Replacing interface residues in a nanobody against UPF0102 protein ENL50_10965

The target is the UPF0102 protein ENL50_10965 from a Deltaproteobacteria bacterium: MFFKQKLGEKGEKLARGYLRKKGYRILEERYRTRFGELDLICREGKTIIFVEVRARKLEDGIKVEESIRDRKIEHLVKSAQVWLGRKRLKGFKLRFDLISVNFAIHPPELVHYPGWIQSHLDL

The starting binder is a nanobody of 114 residues: QVQLVETGGGLVQPGGSLRLSCTASGFDSSNNVGTWYRQAPGKQRELVAVIFTIAGQTNYTDSVRGRFTISRDNTKNMVYLQMNSLKPEDTAVYYCNVMGNDSWGQGTQVTVSS

Predicted structure:
């Protein structure tokens, strides 16, 4: 339990740094709703980007894409709409991204998949 | 105050087709994720199709993938569900919505029966 939680926190820190370097503005971290938790919420121009972060070590043997299959797109989008409603944001497009962080590699390998969640997660 | 009106349901034989239409009003954003849900008797309402604002990307449950097509007309705030190769298990009340909204329209009944 501590191992996976601590690894996830390290992955999120690396993802945050990566996104800032790309020019994204971080708006929220670990935003909780009744539908689940959103890892990172960012903005680039008129697009709000909801980022799911998966931190892994090689010993898991599971592809990063497969590790996110425990999430449903409906729950992610509902959580996003809760956040949008509280912020009263209008005229923004929404995008749901995946960032994978592989800690078996030094320095850790980070891969960003823009828009991947929208077409690849089960409803 | 989102208001949702579903139309286009009916009785159809297996293998048939129907096109459902959804008018959504009372929201002021074209950025909402359009959805179709269905609810069979005695079952929970389930999401079957979504359409996103970026690039018009769509996604479906496996049970309808390849048979159903969600689309939208942004100029009229209309969302559609084209249902082909209908099966008896598709029998349900179909509801449109914008994802995250807790209010529902009356839905439209689809009955697939031989």
């Amino acid at each position: 339990m501590f191992f996976k939680q601590k690894l996830g926190e390290k992955g999120e820190k690396l993802a945050r740094g990566y996104l800032r370097k790309k020019g994204y503005r971080i708006l929220e971290e670990r935003y909780r709703t009744r539908f689940g938790e959103l890892d990172l919420i960012c903005r680039e121009g008129k697009t709000i980007i909801f980022v799911e972060v998966r931190a892994r070590k090689l010993e898991d043997g599971i592809k990063v894409e497969e590790s996110i299959r425990d999430r449903k797109i409906e729950h992610l989008v509902k959580s996003a709409q809760v956040w949008l409603g509280r912020k009263r944001l209008k005229g923004f497009k929404l995008r749901f991204d995946l960032i994978s962080v592989n800690f078996a590699i030094h320095p850790p390998e980070l891969v960003h998949y823009p828009g991947w969640i929208q077409s690849h997660l089960d409803l | 105050q989102v208001q949702l009106v579903e139309t286009g349901g009916g009785l159809v034989q297996p293998g048939g087709s129907l096109r459902l239409s959804c008018t959504a009003s009372g929201f002021d954003s074209s950025n909402n994720v359009g959805t179709w849900y269905r609810q069979a008797p005695g079952k929970q309402r389930e999401l079957v199709a979504v359409i996103f604002t970026i690039a018009g990307q769509t996604n479906y449950t496996d049970s309808v993938r390849g048979r159903f097509t969600i689309s939208r007309d942004n100029t009229k705030n209309m969302v559609y569900l084209q249902m082909n190769s209908l099966k008896p298990e598709d029998t349900a009340v179909y509801y449109c919505n914008v994802m995250g909204n807790d209010s529902w329209g009356q839905g439209t009944q689809v009955t697939v029966s031989s």

All structures and effects on binding described here are computed, not measured in a laboratory. Residues are numbered sequentially along each chain, not by an antibody scheme.

The site spans helix, strand and loop. In the binder's first recognition loop, CDR1, D28 and V33 touch target K90 and L94. In CDR2, F52 rests against target F96 and Q118, while Q57 and N59 form hydrogen bonds to target Q118 and the backbone of L121. Binder L47, V50, N59 and T61 gather around target L123, and M99 in CDR3 meets the helical target residue V77. Each step makes one replacement in the working design, the best binder so far, and is judged against it.

Step 1 makes D28G, and the prediction is a large regression from the working design. The binder's aspartate lies against target K90, where its negative charge could complement the lysine. Glycine removes the side chain and loosens the backbone, and the variant cannot be placed reliably on the target.

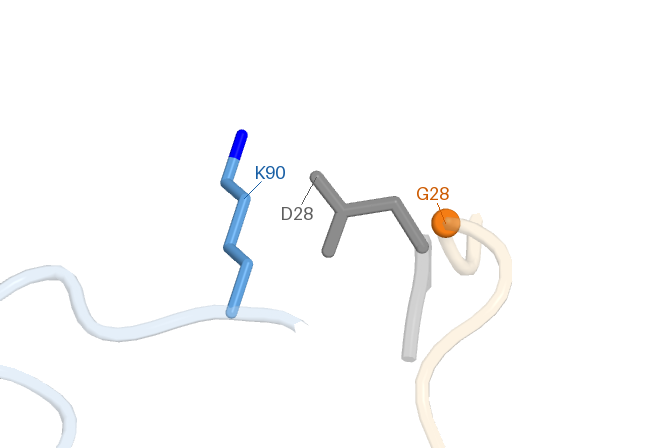
D28G overlaid on the earlier pose near target K90, with the old side chain gray, the new one orange and target residues blue. The close-ups each come from a single predicted structure, whose polar contacts are dashed; the text follows the consensus of the predictions, so the two can differ.

In step 2, the D28P variant has sharply reduced predicted affinity. Proline stiffens the backbone where glycine frees it, yet the pose is again uncertain. Both lack the carboxylate, which may be the common cause.

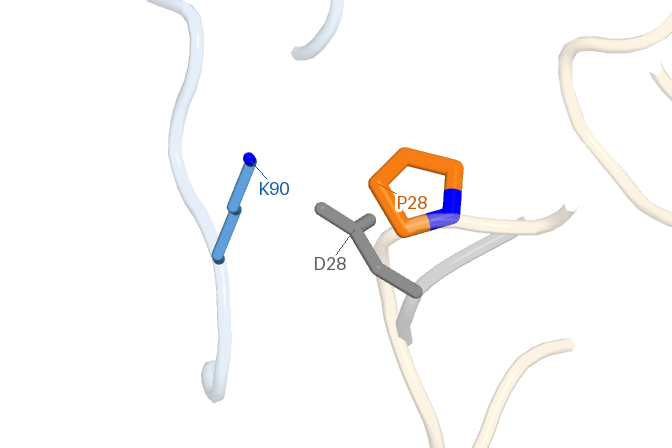
D28P overlaid on the earlier pose, beside target K90.

In step 3, D28Y is expected to weaken binding greatly. An aromatic ring could in principle lie along the aliphatic stem of target K90, but no dependable pose emerges. Extra surface does not appear to substitute for aspartate.

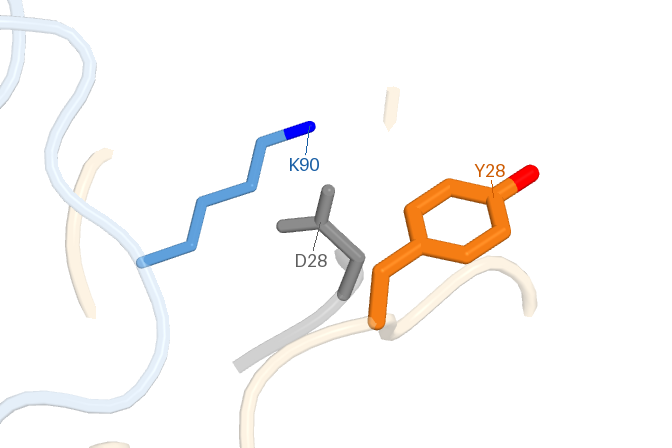
D28Y overlaid on the earlier pose, with target K90.

Step 4, D28E, steeply decreases the binder's computed affinity for the target. Glutamate keeps the charge and adds just one methylene group, but the binding mode becomes uncertain. Negative charge near target K90 is therefore not enough on its own.

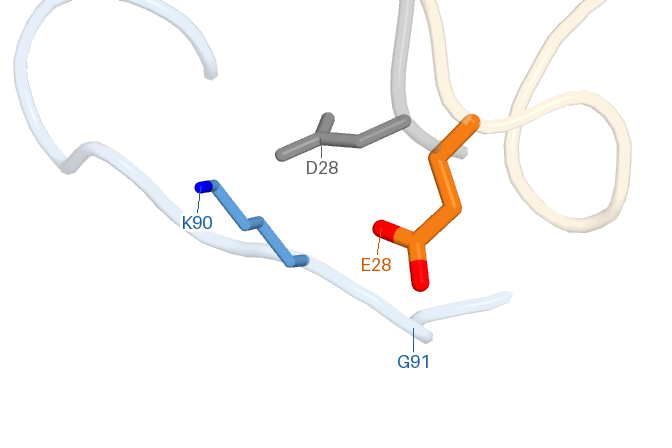
D28E overlaid on the earlier pose, near target K90 and G91.

Step 5 makes D28N, which is predicted to fall far below the working design. Asparagine keeps the size of aspartate without its charge, and also yields no trustworthy pose. Together with glutamate, this suggests that the position needs both the charge and the short reach, whether for target K90 or for the shape of CDR1 itself.

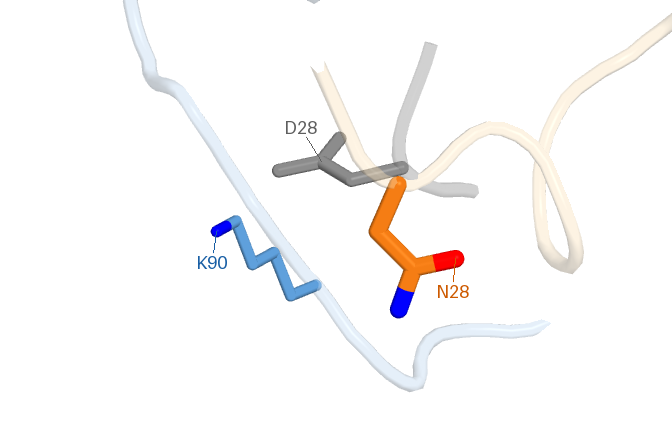
D28N beside target K90.

In step 6, M99L is an affinity-reducing change in the modelled complex. The binder's methionine touches target V77, whereas the leucine variant has no well-defined placement. Leucine is also hydrophobic, but its branched, shorter chain may adapt less readily to the helix surface.

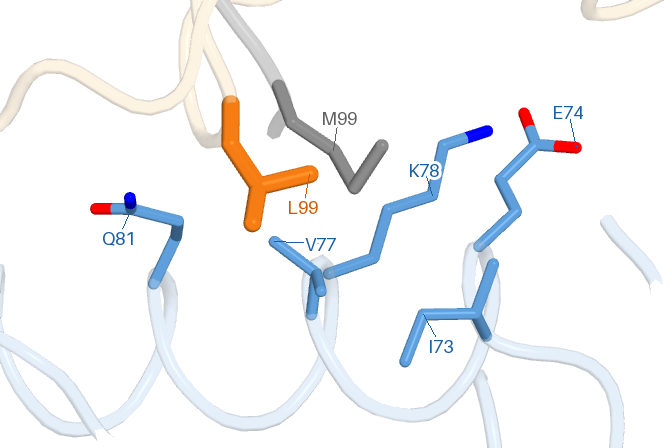
M99L overlaid on the earlier pose, with target I73, E74, V77, K78 and Q81.

In step 7, F52M is expected to weaken binding severely. The binder's phenylalanine lies against target F96 and Q118, and with methionine the pose is in doubt. A flat, rigid ring probably fits this patch in a way that a flexible chain cannot.

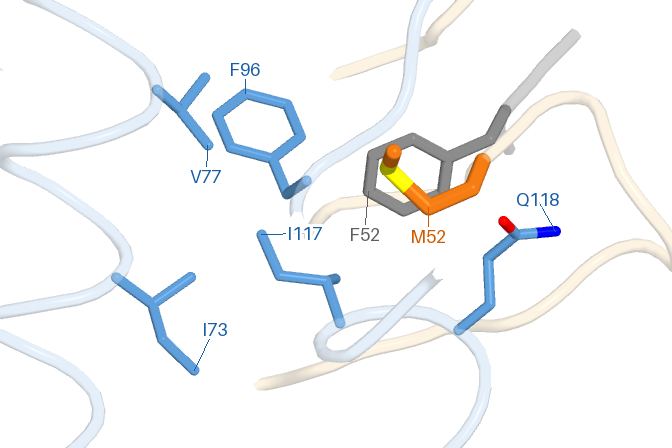
F52M among target I73, V77, F96, I117 and Q118.

Step 8, M99D, greatly decreases predicted affinity, and the complex has no reliable arrangement. It puts a charge where methionine meets the nonpolar target V77, with the acidic target E74 nearby. That mismatch may explain why aspartate fares worse than leucine.

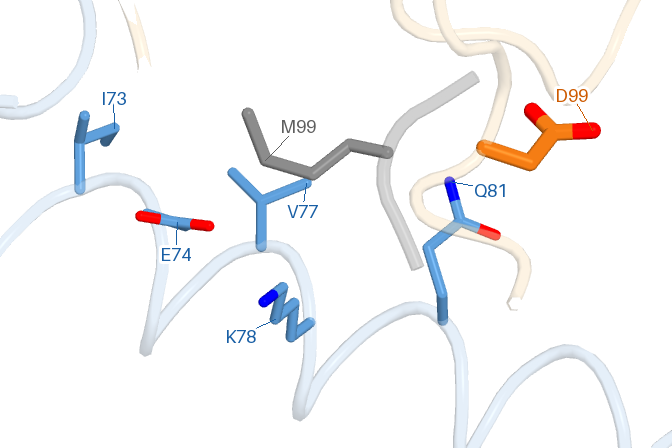
D99 from the M99D replacement overlaid on the earlier pose, with target I73, E74, V77, K78 and Q81.

Step 9 makes V33L, a predicted improvement on the working design. Valine touches only target L94, while leucine keeps that contact and also reaches target Q81. Elsewhere, binder T35 gains a hydrogen bond to Q81 and binder N101 meets target G85, although M99 leaves target V77. The longer aliphatic chain seems to bridge the target's strand and helix. V33L is carried forward into the working design.

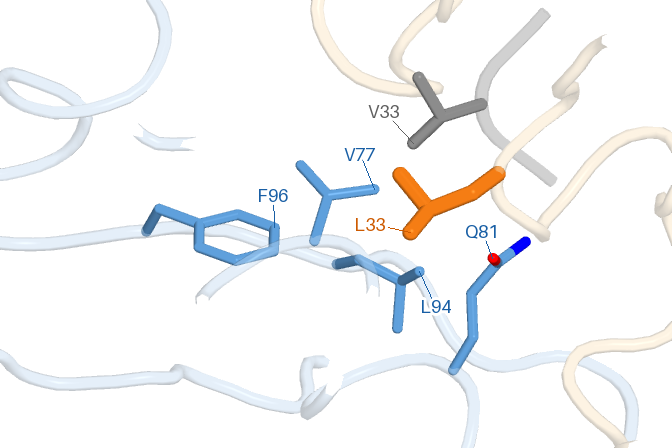
V33L with target V77, Q81, L94 and F96.

In step 10, the N31Q variant has reduced modelled affinity. The binder's asparagine only grazes target F92, K93 and L94, and the longer glutamine settles against target G91. Binder Q57 gains packing against target Q118, but N101 loses target G85. These exchanges do not clearly explain the decline.

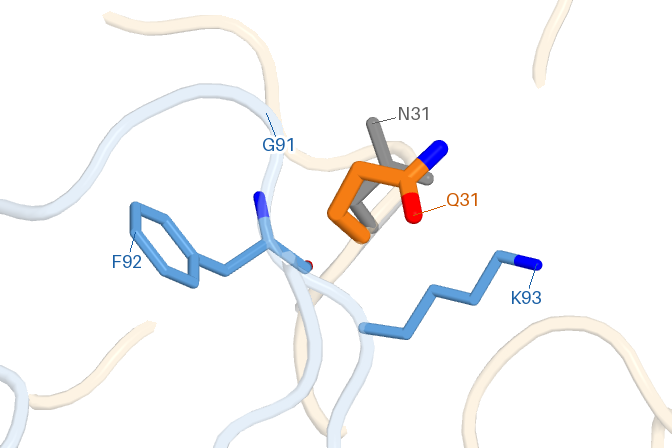
N31Q near target G91, F92 and K93.

In step 11, L33F is expected to weaken binding substantially. The ring keeps target L94 but touches V77 in place of Q81. Binder M99 picks up target L84 and L94, while the hydrogen bond from binder T35 to Q81 disappears, as do the contacts of binder I54 with L94 and N101 with G85. Phenylalanine is probably too bulky to leave its neighbors in place.

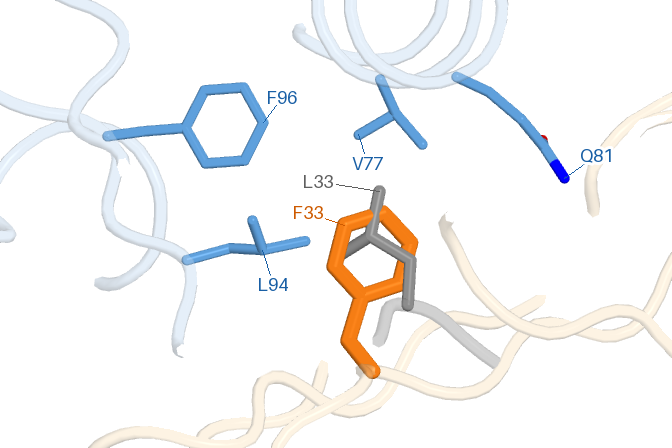
L33F with target V77, Q81, L94 and F96.

Step 12, L33E, sharply decreases the binder's computed affinity. Leucine sits against target Q81 and L94, but the glutamate variant cannot be positioned with any certainty. Although similar in length, glutamate would carry a charge into largely hydrophobic surroundings, which is likely to be costly.

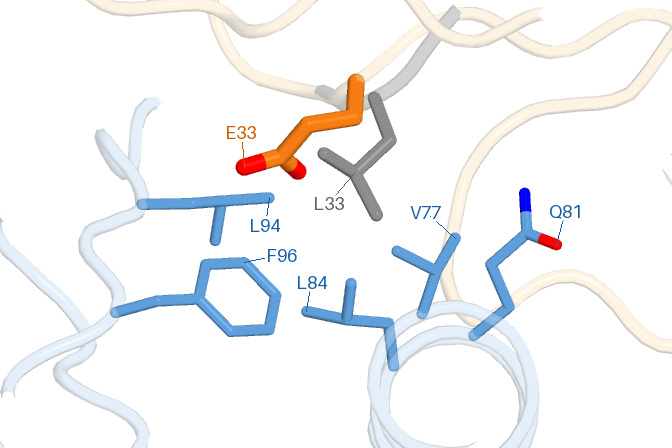
L33E overlaid on the earlier pose, among target V77, Q81, L84, L94 and F96.

Step 13 makes N31K, and the prediction is a large regression, with no settled pose. Where asparagine brushes target F92, K93 and L94, lysine would bring a positive charge close to K93. Glutamine and lysine are both longer than asparagine, so length may hurt here, with repulsion adding to the cost.

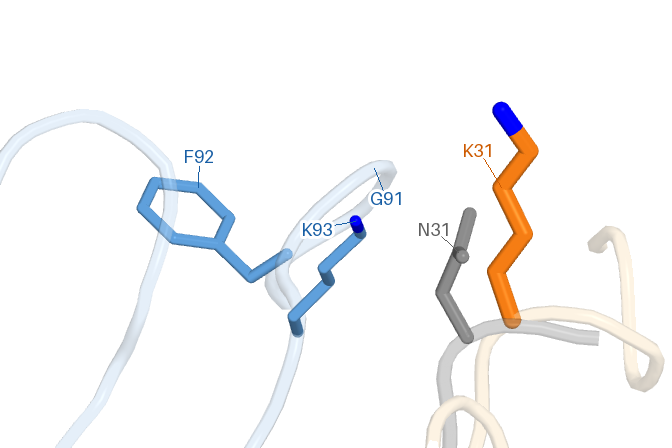
N31K overlaid on the earlier pose, near target G91, F92 and K93.

In step 14, N101L is an affinity-enhancing change in the modelled complex. The binder's asparagine touches only target G85, whereas leucine nestles against target F35, K78, Q81 and V82. The aromatic ring, the valine and the carbon stems of the two polar residues offer a nonpolar surface that plausibly suits leucine better than an amide. N101L joins V33L in the working design, where binder L33 now lies against target L84, L94 and F96.

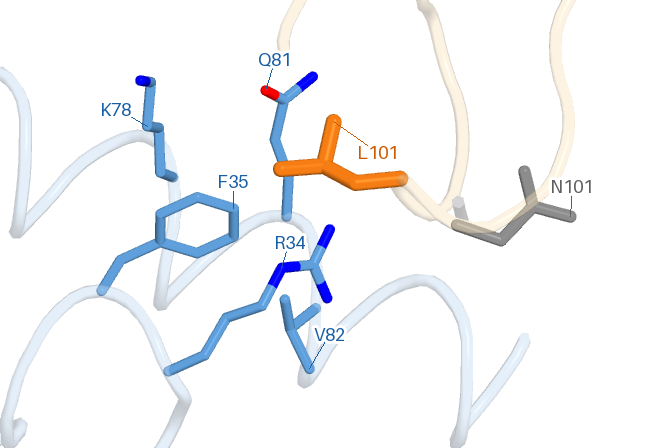
N101L with target R34, F35, K78, Q81 and V82, the old binder overlaid on the new pose.

In step 15, L33Y is expected to weaken binding greatly. Leucine's hydrophobic contacts with target L84, L94 and F96 give way to an uncertain pose. As with phenylalanine, the ring is probably too large, and tyrosine adds a hydroxyl that would need a polar partner.

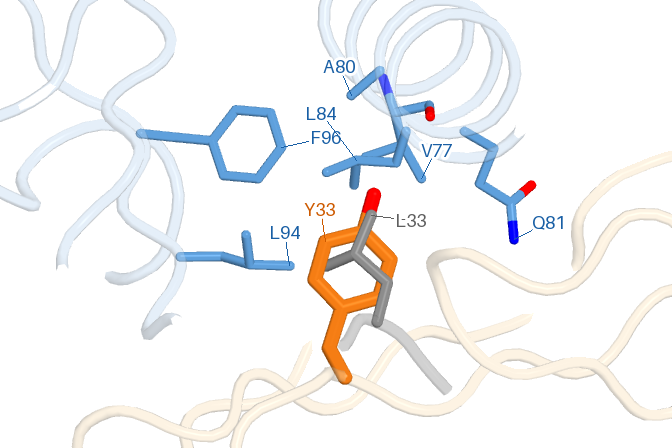
L33Y among target V77, A80, Q81, L84, L94 and F96.

Step 16, N59Y, steeply decreases predicted affinity. The binder's asparagine forms a hydrogen bond to the backbone of target L121 and touches D122 and L123. Tyrosine instead meets target D70 and I73, and the pose shifts. Binder L33 trades target F96 for Q81 and binder F52 gains target L121, but binder L47 and V50 both lose target L123. The small amide appears to help hold the end of the target chain in place.

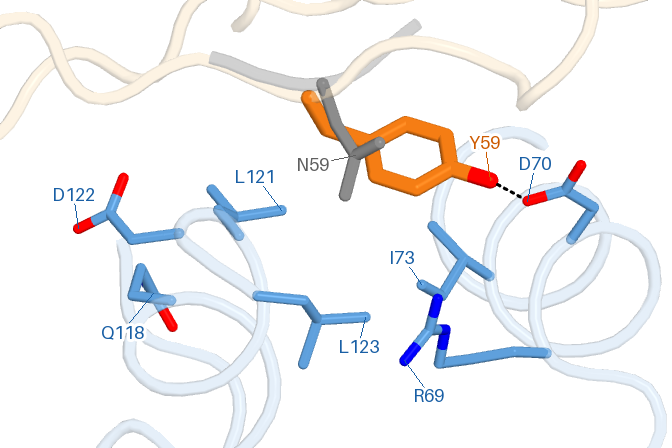
N59Y with target R69, D70, I73, Q118, L121, D122 and L123.

Step 17 makes T53D, with essentially no predicted change from the working design. The binder's threonine lies against target K93 and L94 and forms a hydrogen bond to the L94 backbone, while aspartate only skims both residues. Attraction to K93 might offset the loss, but the contacts do not establish this. The working design keeps T53.

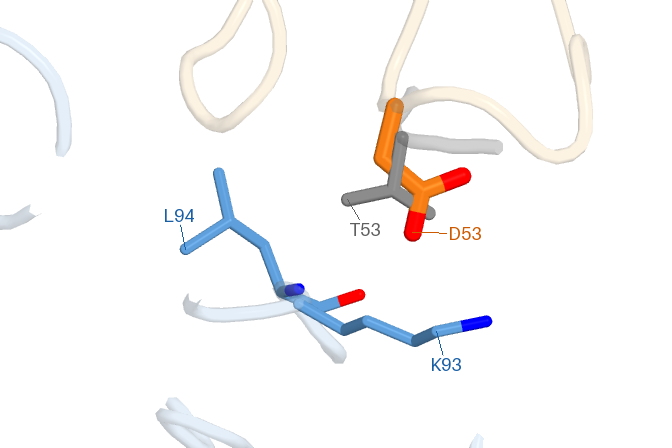
T53D beside target K93 and L94.

In step 18, the V50I variant has greatly reduced modelled affinity. Isoleucine keeps valine's contact with target L123 and adds target V77. However, binder T35 no longer lies against target Q81, binder D62 loses its salt bridge to target K72, and binder R65 loses contact with target D122. One extra methylene may be enough to wedge the surfaces apart.

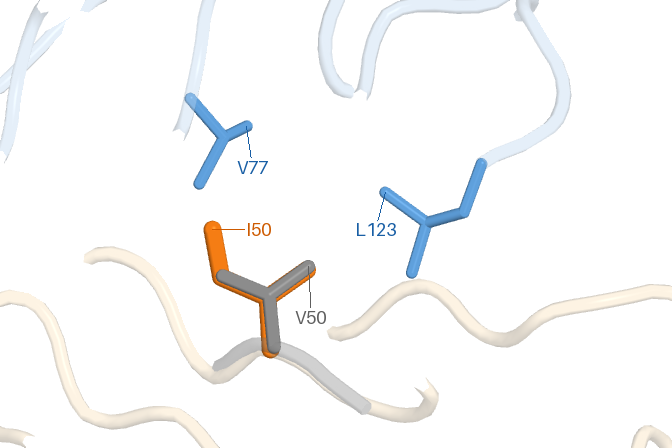
V50I with target V77 and L123.

The best design overall carries V33L and N101L, and is predicted to bind far better than the starting binder, with a confidently modelled interface: QVQLVETGGGLVQPGGSLRLSCTASGFDSSNNLGTWYRQAPGKQRELVAVIFTIAGQTNYTDSVRGRFTISRDNTKNMVYLQMNSLKPEDTAVYYCNVMGLDSWGQGTQVTVSS

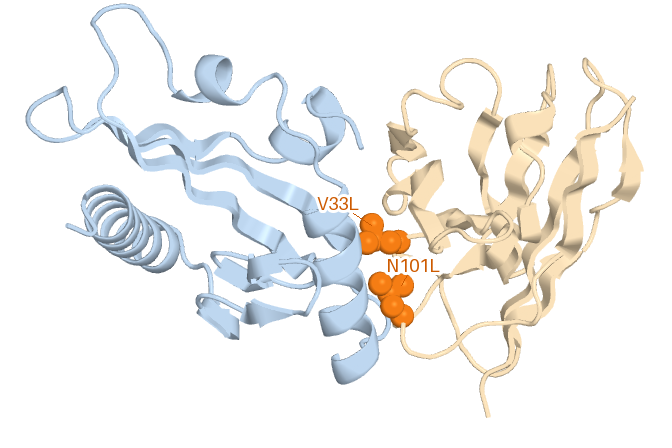
The whole final complex, with the target pale blue, the binder pale orange and the side chains that differ from the start shown as orange spheres.

Against this target, the predictions favor leucine at two binder positions. L33 meets target L84, L94 and F96, where valine seems too short, aromatic rings too large and glutamate too polar. L101 covers the patch formed by target F35, K78, Q81 and V82. Close by, binder T35 and Y37 form hydrogen bonds to target Q81, though neither was varied.

Toward the end of the target chain, the predictions favor an aromatic F52 against target F96 and Q118, a compact V50 against target L123, and the small amide of N59 at the L121 backbone. Binder L47 and T61 also enclose L123, binder Q57 bonds to Q118, and binder D62 and R65 form salt bridges with target K72 and D122. These supporting positions are likewise untested.

The predictions also favor keeping the short N31 beside target F92, while position 53 accepts threonine or aspartate. D28 and M99 are preferred over every alternative tried in the starting binder, although neither is among the final design's main contacts. The changes to avoid are charge on the hydrophobic patches, loss of the ring at 52, and extra bulk at 31, 50 and 59 or beyond leucine at 33, since a larger side chain can gain a local contact while disrupting others across the interface.